Nanobody mutations against an aldolase

The target is an aldolase from a Phycisphaerae bacterium.

Target sequence: MSSGFNQREEGNEAKIKHDSDVHFRIQARRDKLLGEWVAAQLGLEGDAAAKYALEVVKADIQEPGDDDVLKKILADFKKHGIDHSEDAVSQRMAEFESIATEQVHQEGFDADD

Starting nanobody, numbered sequentially along the chain: EVQLVESGGGLVRAGGSLRLSCAASLRGNGIGALPMGWFRQDPGKEREFVAAIDMLSGRTSYPDSVKGRFTISKDNARNAVYLQMNNLKPEDTAVYYCAVDLFGTLNRGEFNYWGQGTQVTVSS

Predicted structure:
Amino acid sequence: MSSGFNQREEGNEAKIKHDSDVHFRIQARRDKLLGEWVAAQLGLEGDAAAKYALEVVKADIQEPGDDDVLKKILADFKKHGIDHSEDAVSQRMAEFESIATEQVHQEGFDADD
Amino acid sequence: EVQLVESGGGLVRAGGSLRLSCAASLRGNGIGALPMGWFRQDPGKEREFVAAIDMLSGRTSYPDSVKGRFTISKDNARNAVYLQMNNLKPEDTAVYYCAVDLFGTLNRGEFNYWGQGTQVTVSS
């Protein structure tokens, strides 16, 4: 019975880690899609757009939750004179999260060997 | 801020072995779901792909130049990857960089975040 308790706790920790990693992959994909959309709104193309999308991912990685990403996007829109409400950006984030979830699940993590 | 910490580089004779390590450290989070890999670079040249692993599936990829001699492996609990380099040759001398694909695209060309590198020198 005591060994069963230890195995259950270890199994729970591994599942929590796995679920957290899956959510992290989905958030990274969401941020890529979101960042690409924002970059297009800002008139960025090519390498500049890719660099912007990377900055969105980096903003999200530093803190759990979406607050840093949302703040960055709203600030960048305001800086460029683009008027998006917080609610509008939040809705776009949720839409991209659904798309990202589907993409990550469909990919099955097939590597491009 | 994402930090990649490489270790295990050094000087070794031809035919020898080295094991490189790279741990990813995020403020409050791990990057255990993102693809990780190794690249190498001689001064003045472009970085060369050496190995990649999908941290979730464990699938690996290597170029022909190192296949059979180098093995990438992972430790998800530590958000770490390792590169076992066997039968080293003088032409393997380079700075080896740990890399992450922050977009999670599983594409060799999409690695976009880099460590500081560790020197590997193989003497004849």

All structures and binding changes here are a computational model's predictions, not laboratory observations.

1. Does R59→K + L106→R help or hurt the starting nanobody? Prediction: Neither. R59 in CDR2 gives up a salt bridge to target D113, and L106 in CDR3 gives up packing against target F109, with neither replacement finding a steady partner. Binder D54 also leaves F109, while binder R27 gains a hydrogen bond to the backbone of target Q62. The lost contacts seem dispensable, or else the gain offsets them. The starting design remains the current lead.

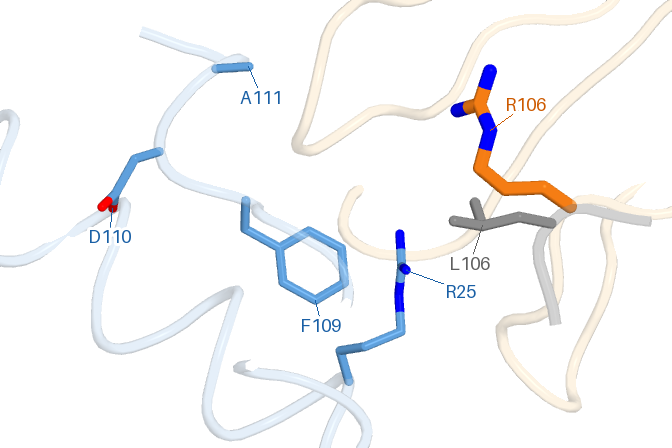
L106→R near target R25, F109, D110 and A111, with the old side chain gray, the new one orange and target residues blue. In every panel, a dashed line is a polar contact in that particular model; only those that persist from model to model count as bonds in the text.

2. Sort P35→Y into one of three bins: stronger binder, weaker binder, or no change. Prediction: Weaker binder, by a wide margin. P35 in CDR1 rests against R25 on a target helix, and with tyrosine there the model cannot place the nanobody reliably. The large ring may not fit, or the loop may need proline's rigidity. Proline stays.

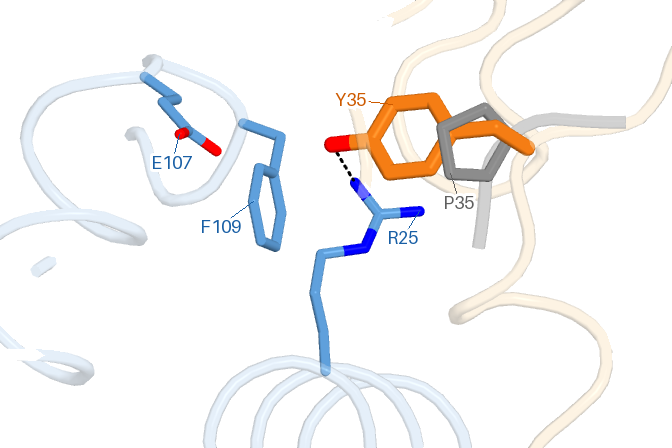
P35→Y near target R25, E107 and F109.

3. How does L56→G + T105→S rate as a modification to binding? Prediction: Harmful, most likely. L56 in CDR2 lies against target D21, V22 and R25, and glycine keeps none of that packing. In CDR3, T105 packs against target K32, whereas serine only grazes target R29. Binder D54 and N76 also lose contact with target F109 and K17, respectively. Both mutations remove nonpolar surface, a plausible cost that cannot be divided between them. Neither is kept.

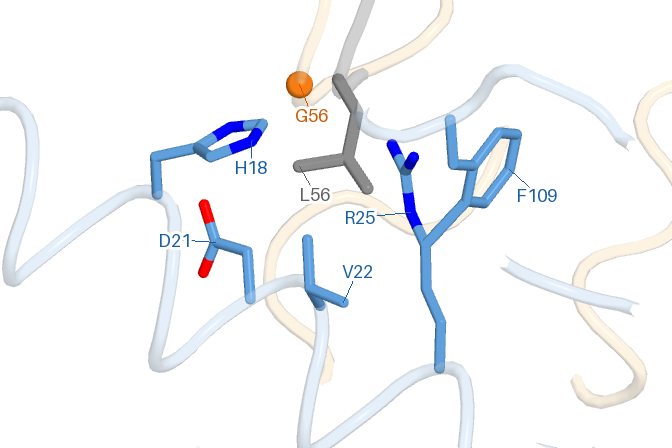
L56→G near target H18, D21, V22, R25 and F109.

4. Up, down, or flat: binding after L34→D + Y113→K? Prediction: Down, steeply. In the current lead, L34 in CDR1 packs against target F24, and Y113 in CDR3 against target K58. The mutant has no dependable binding position. Aspartate would put a charge beside an aromatic ring, and lysine would face another lysine, so either could be responsible. Both are dropped.

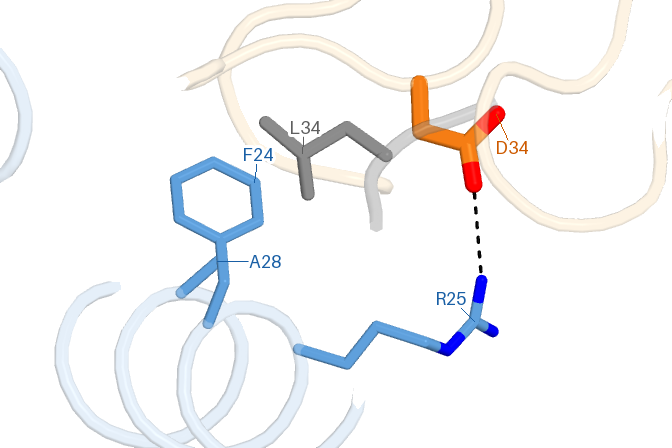
L34→D near target F24, R25 and A28.

5. Is binding gained or reduced with A33→H + R108→N? Prediction: Reduced. Histidine in CDR1 keeps A33's packing on target D21 and backbone hydrogen bond to target R25, and also reaches target F24. Asparagine in CDR3 loses R108's faint contact with target D112. Elsewhere, binder N76 loses its hydrogen bond to target K17, and binder T105 leaves target K32. The bulkier histidine may nudge the nanobody out of place, but its effect is not isolated. The current lead stands.

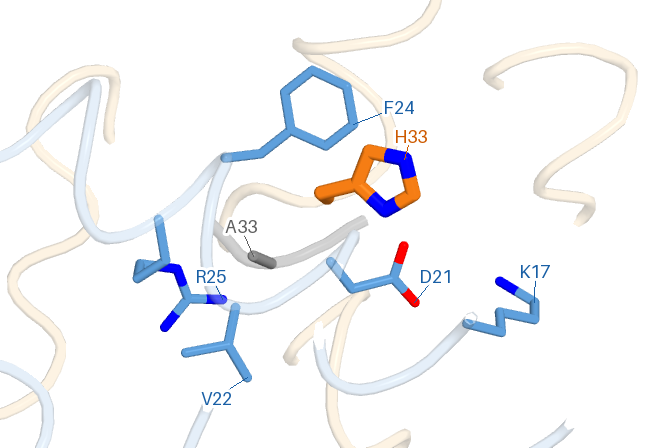
A33→H near target K17, D21, V22, F24 and R25.

6. True or false: with T105→N, the nanobody no longer binds as well as the current lead. Prediction: False; it binds about as well. Threonine's packing against target K32 gives way to light contact with target R29 and K32. This CDR3 contact therefore seems to contribute little, which hints that L56→G is the costlier half of mutant 3. With nothing gained, threonine stays.

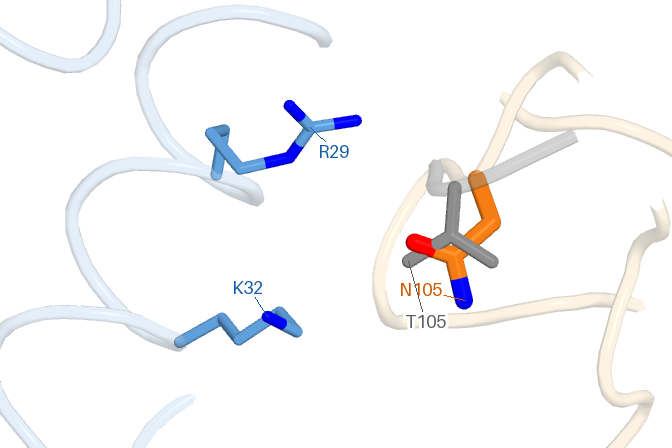
T105→N near target R29 and K32.

7. Does L26→F help or hurt? Prediction: Neither. L26 in CDR1 packs against target F24 and I61, while phenylalanine makes no lasting contact with the target. The contacts do not explain why that loss costs so little. The mutation is not carried forward.

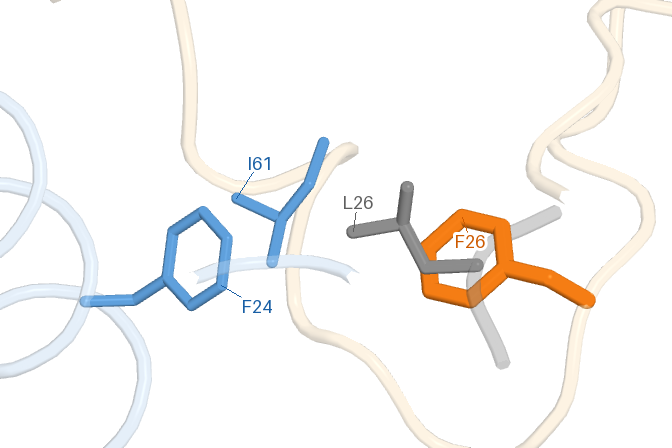
L26→F near target F24 and I61.

8. Which bin suits F103→Y: stronger binder, weaker binder, or no change? Prediction: Weaker binder. F103 in CDR3 sits among the target's helical residues K32, A53, L54 and V57. Tyrosine loses the A53 packing but adds hydrogen bonds to the backbone of target A50 and L54, and from its own backbone to target R29. Binder N76 loses its bond to target K17. The added hydroxyl probably fits this largely nonpolar pocket too poorly for the new bonds to compensate. Phenylalanine stays.

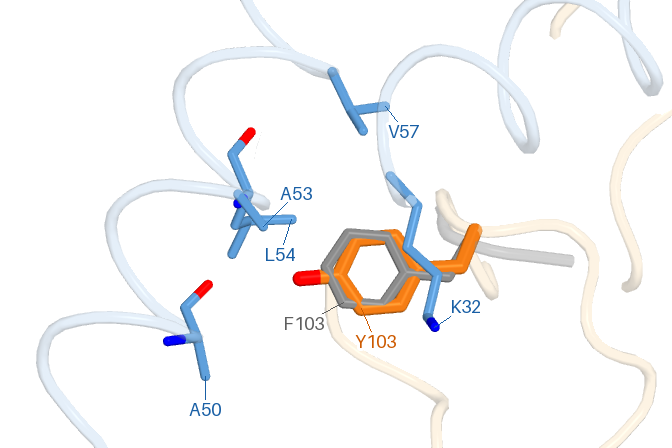
F103→Y near target K32, A50, A53, L54 and V57.

9. Rate G30→H + G32→S as a modification to binding. Prediction: Beneficial, most likely. In CDR1, G30 only brushes target F24, and G32 has no steady partner. Histidine packs against target S20 and F24 and hydrogen-bonds to target D21, while serine hydrogen-bonds to target K17 and D21. The nanobody shifts: its R27 packs against target P64 and bonds to the backbone of target I61, and its N29 backbone bonds to K17. Binder N76 lets go of K17, and binder D54 of target F109. The new polar side chains appear to suit this charged helix face, though the credit belongs to the pair. This mutant becomes the current lead.

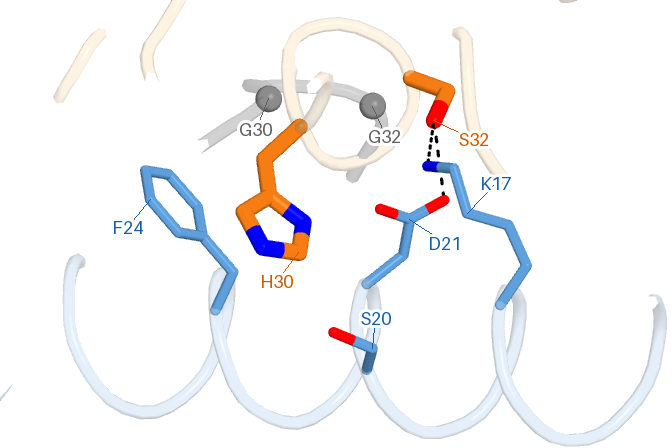
G30→H + G32→S near target K17, S20, D21 and F24.

10. Is binding up, down, or flat after L106→G? Prediction: Up. In the current lead, L106 in CDR3 packs against target E107, whereas glycine merely skims target R25. Around R25, binder P35 gains packing and binder G104 gains a backbone hydrogen bond, while binder L56 moves off. Glycine's small size or flexibility may let the loop settle closer, something the arginine in mutant 1 would not offer. The mutation joins the current lead.

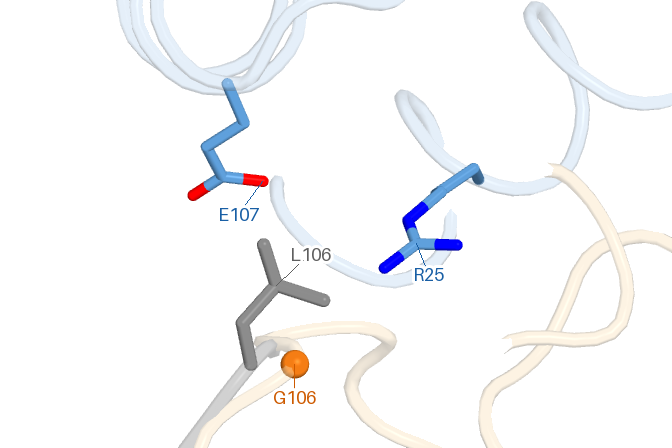
L106→G near target R25 and E107.

11. Is binding gained or reduced with L26→W + F103→Y? Prediction: Reduced, and greatly. Tryptophan keeps L26's contact with target I61 but loses target F24, and V2 in the binder's framework comes away from I61. Tyrosine again trades packing on target A53 for hydrogen bonds. F103→Y alone is unfavorable in mutant 8, and the bulky tryptophan may add to the penalty, although the two mutants have different parents. Neither mutation is kept.

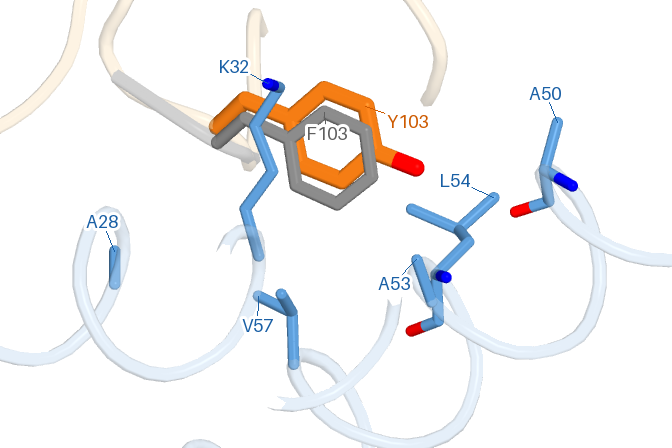
F103→Y near target A28, K32, A50, A53, L54 and V57.

12. True or false: with H30→R, the nanobody no longer binds as well as the current lead. Prediction: True, it binds less well. Arginine still packs against target F24, but swaps histidine's packing on target S20 for a hydrogen bond and loses the bond to target D21. Binder L26, R27 and N29 lose contacts with target I61, P64 and K17, respectively. The compact ring seems to seat CDR1 better than a long, flexible chain, even one whose charge might suit D21. Histidine stays.

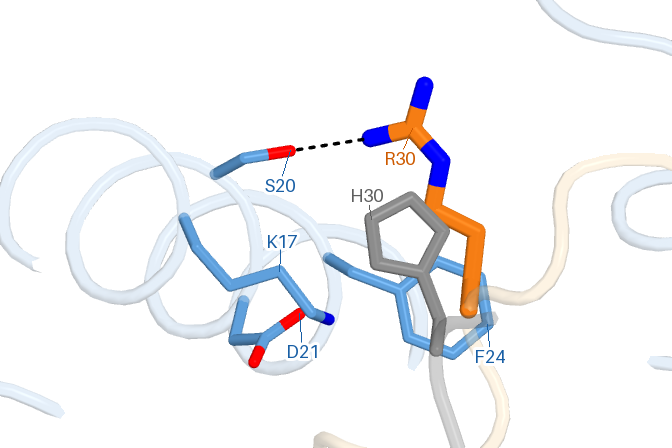
H30→R near target K17, S20, D21 and F24.

13. Does S57→T + F103→L help or hurt? Prediction: Hurts, badly. S57 in CDR2 packs against target F109, whereas threonine meets target G108, and binder L56 also leaves F109. Leucine keeps F103's contacts with target K32, L54 and V57 but misses A53. Binder V2 and R27 lose target I61 and P64, respectively. An underfilled pocket is a plausible cause, but the CDR2 mutation may share the blame. Both are discarded.

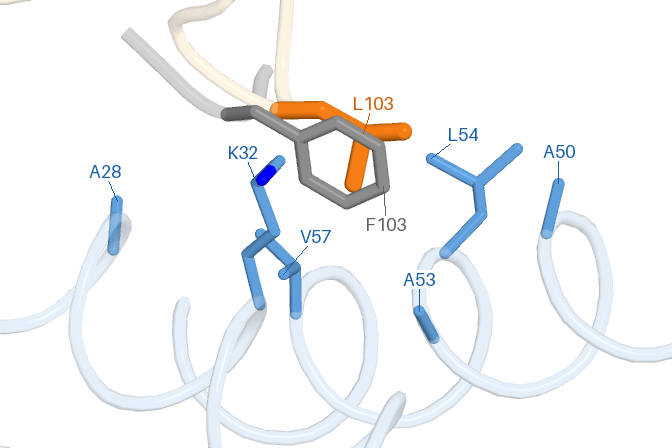
F103→L near target A28, K32, A50, A53, L54 and V57.

14. Sort G104→P: stronger binder, weaker binder, or no change? Prediction: Much weaker binder. The backbone of G104 in CDR3 hydrogen-bonds to target R25 and R29. Proline replaces those bonds with packing against target F24, R25 and A28, and the nanobody shifts. Binder L56 gains R25 and binder F103 gains target K58 and I61, but binder V2 and L26 lose I61, and L26 loses F24 too. This position probably needs a backbone that can lie close to the helix, unobstructed by a side chain. Glycine stays.

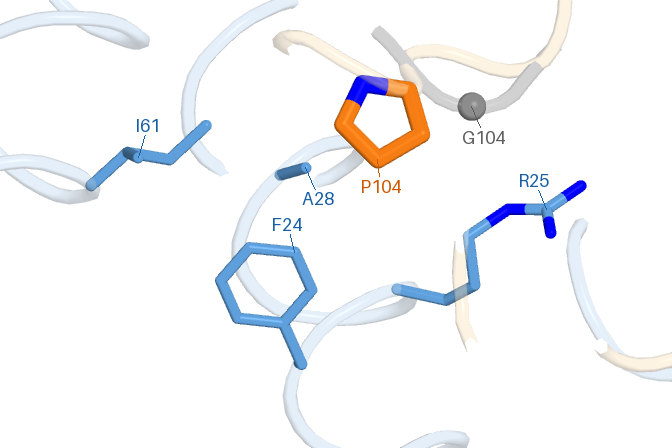
G104→P near target F24, R25, A28 and I61.

15. How does L102→Q + G104→E rate as a modification to binding? Prediction: Very harmful, most likely. In the current lead, L102 in CDR3 packs against target L54 and K58, and G104 bonds to target R25 and R29. The model finds no convincing way for the mutant to sit. Glutamate might seem to suit those arginines, but like proline it may lack room. Polar glutamine could also spoil the nonpolar contact with L54. The causes cannot be separated, and neither mutation is kept.

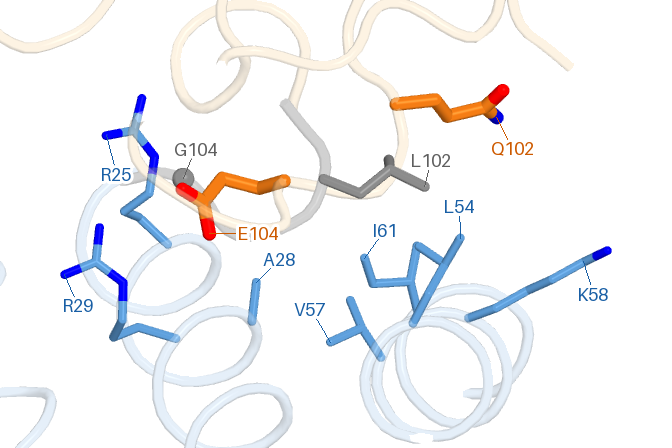
L102→Q + G104→E near target R25, A28, R29, L54, V57, K58 and I61.

16. Up, down, or flat: binding after G109→E + E110→D? Prediction: Up. Both positions lie in CDR3. Binder position 109 has no steady target contact before or after, and position 110 stays only marginally in touch with target K32. Binder T105 gains packing against target R29. Extra negative charge near this basic patch, or a change in loop shape, may help, but the direct contacts do not explain the gain. Both mutations are kept.

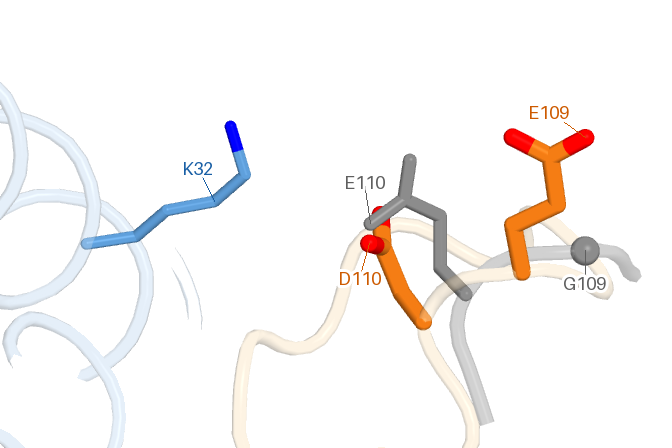
G109→E + E110→D near target K32.

The best design overall is mutant 16, which carries G30→H + G32→S + L106→G + G109→E + E110→D. It is predicted to bind far better than the starting nanobody, and the model is confident in its interface.

Final sequence: EVQLVESGGGLVRAGGSLRLSCAASLRGNHISALPMGWFRQDPGKEREFVAAIDMLSGRTSYPDSVKGRFTISKDNARNAVYLQMNNLKPEDTAVYYCAVDLFGTGNREDFNYWGQGTQVTVSS

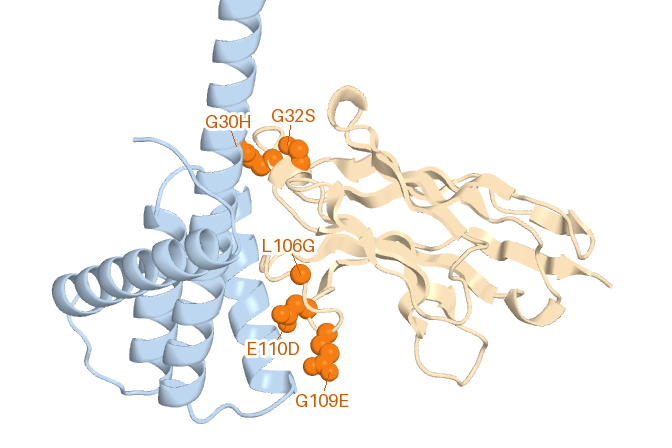
The final complex, with the target pale blue, the binder pale orange and side chains that differ from the start as orange spheres.

Against the target's K17, S20, D21 and F24 helix face, the predictions favor compact hydrogen-bonding side chains, H30 and S32, alongside nonpolar L34 and rigid P35. In the pocket formed by target K32, A53, L54 and V57, they favor phenylalanine at binder position 103, with L102 packing nearby. Beside target R25 and R29, they favor glycine at binder positions 104 and 106, which seems to let the CDR3 backbone approach closely. The acidic pair E109 and D110 is also favored, for less certain reasons, while binder positions 26 and 105 tolerate some change.

The predictions argue against tyrosine at binder positions 35 and 103, arginine at 30 and proline at 104. On the weaker evidence of paired mutations, they also discourage stripping the side chain from 56, enlarging 33, shrinking 103, putting glutamate at 104, or placing polar or charged groups at the packing positions 34, 102 and 113.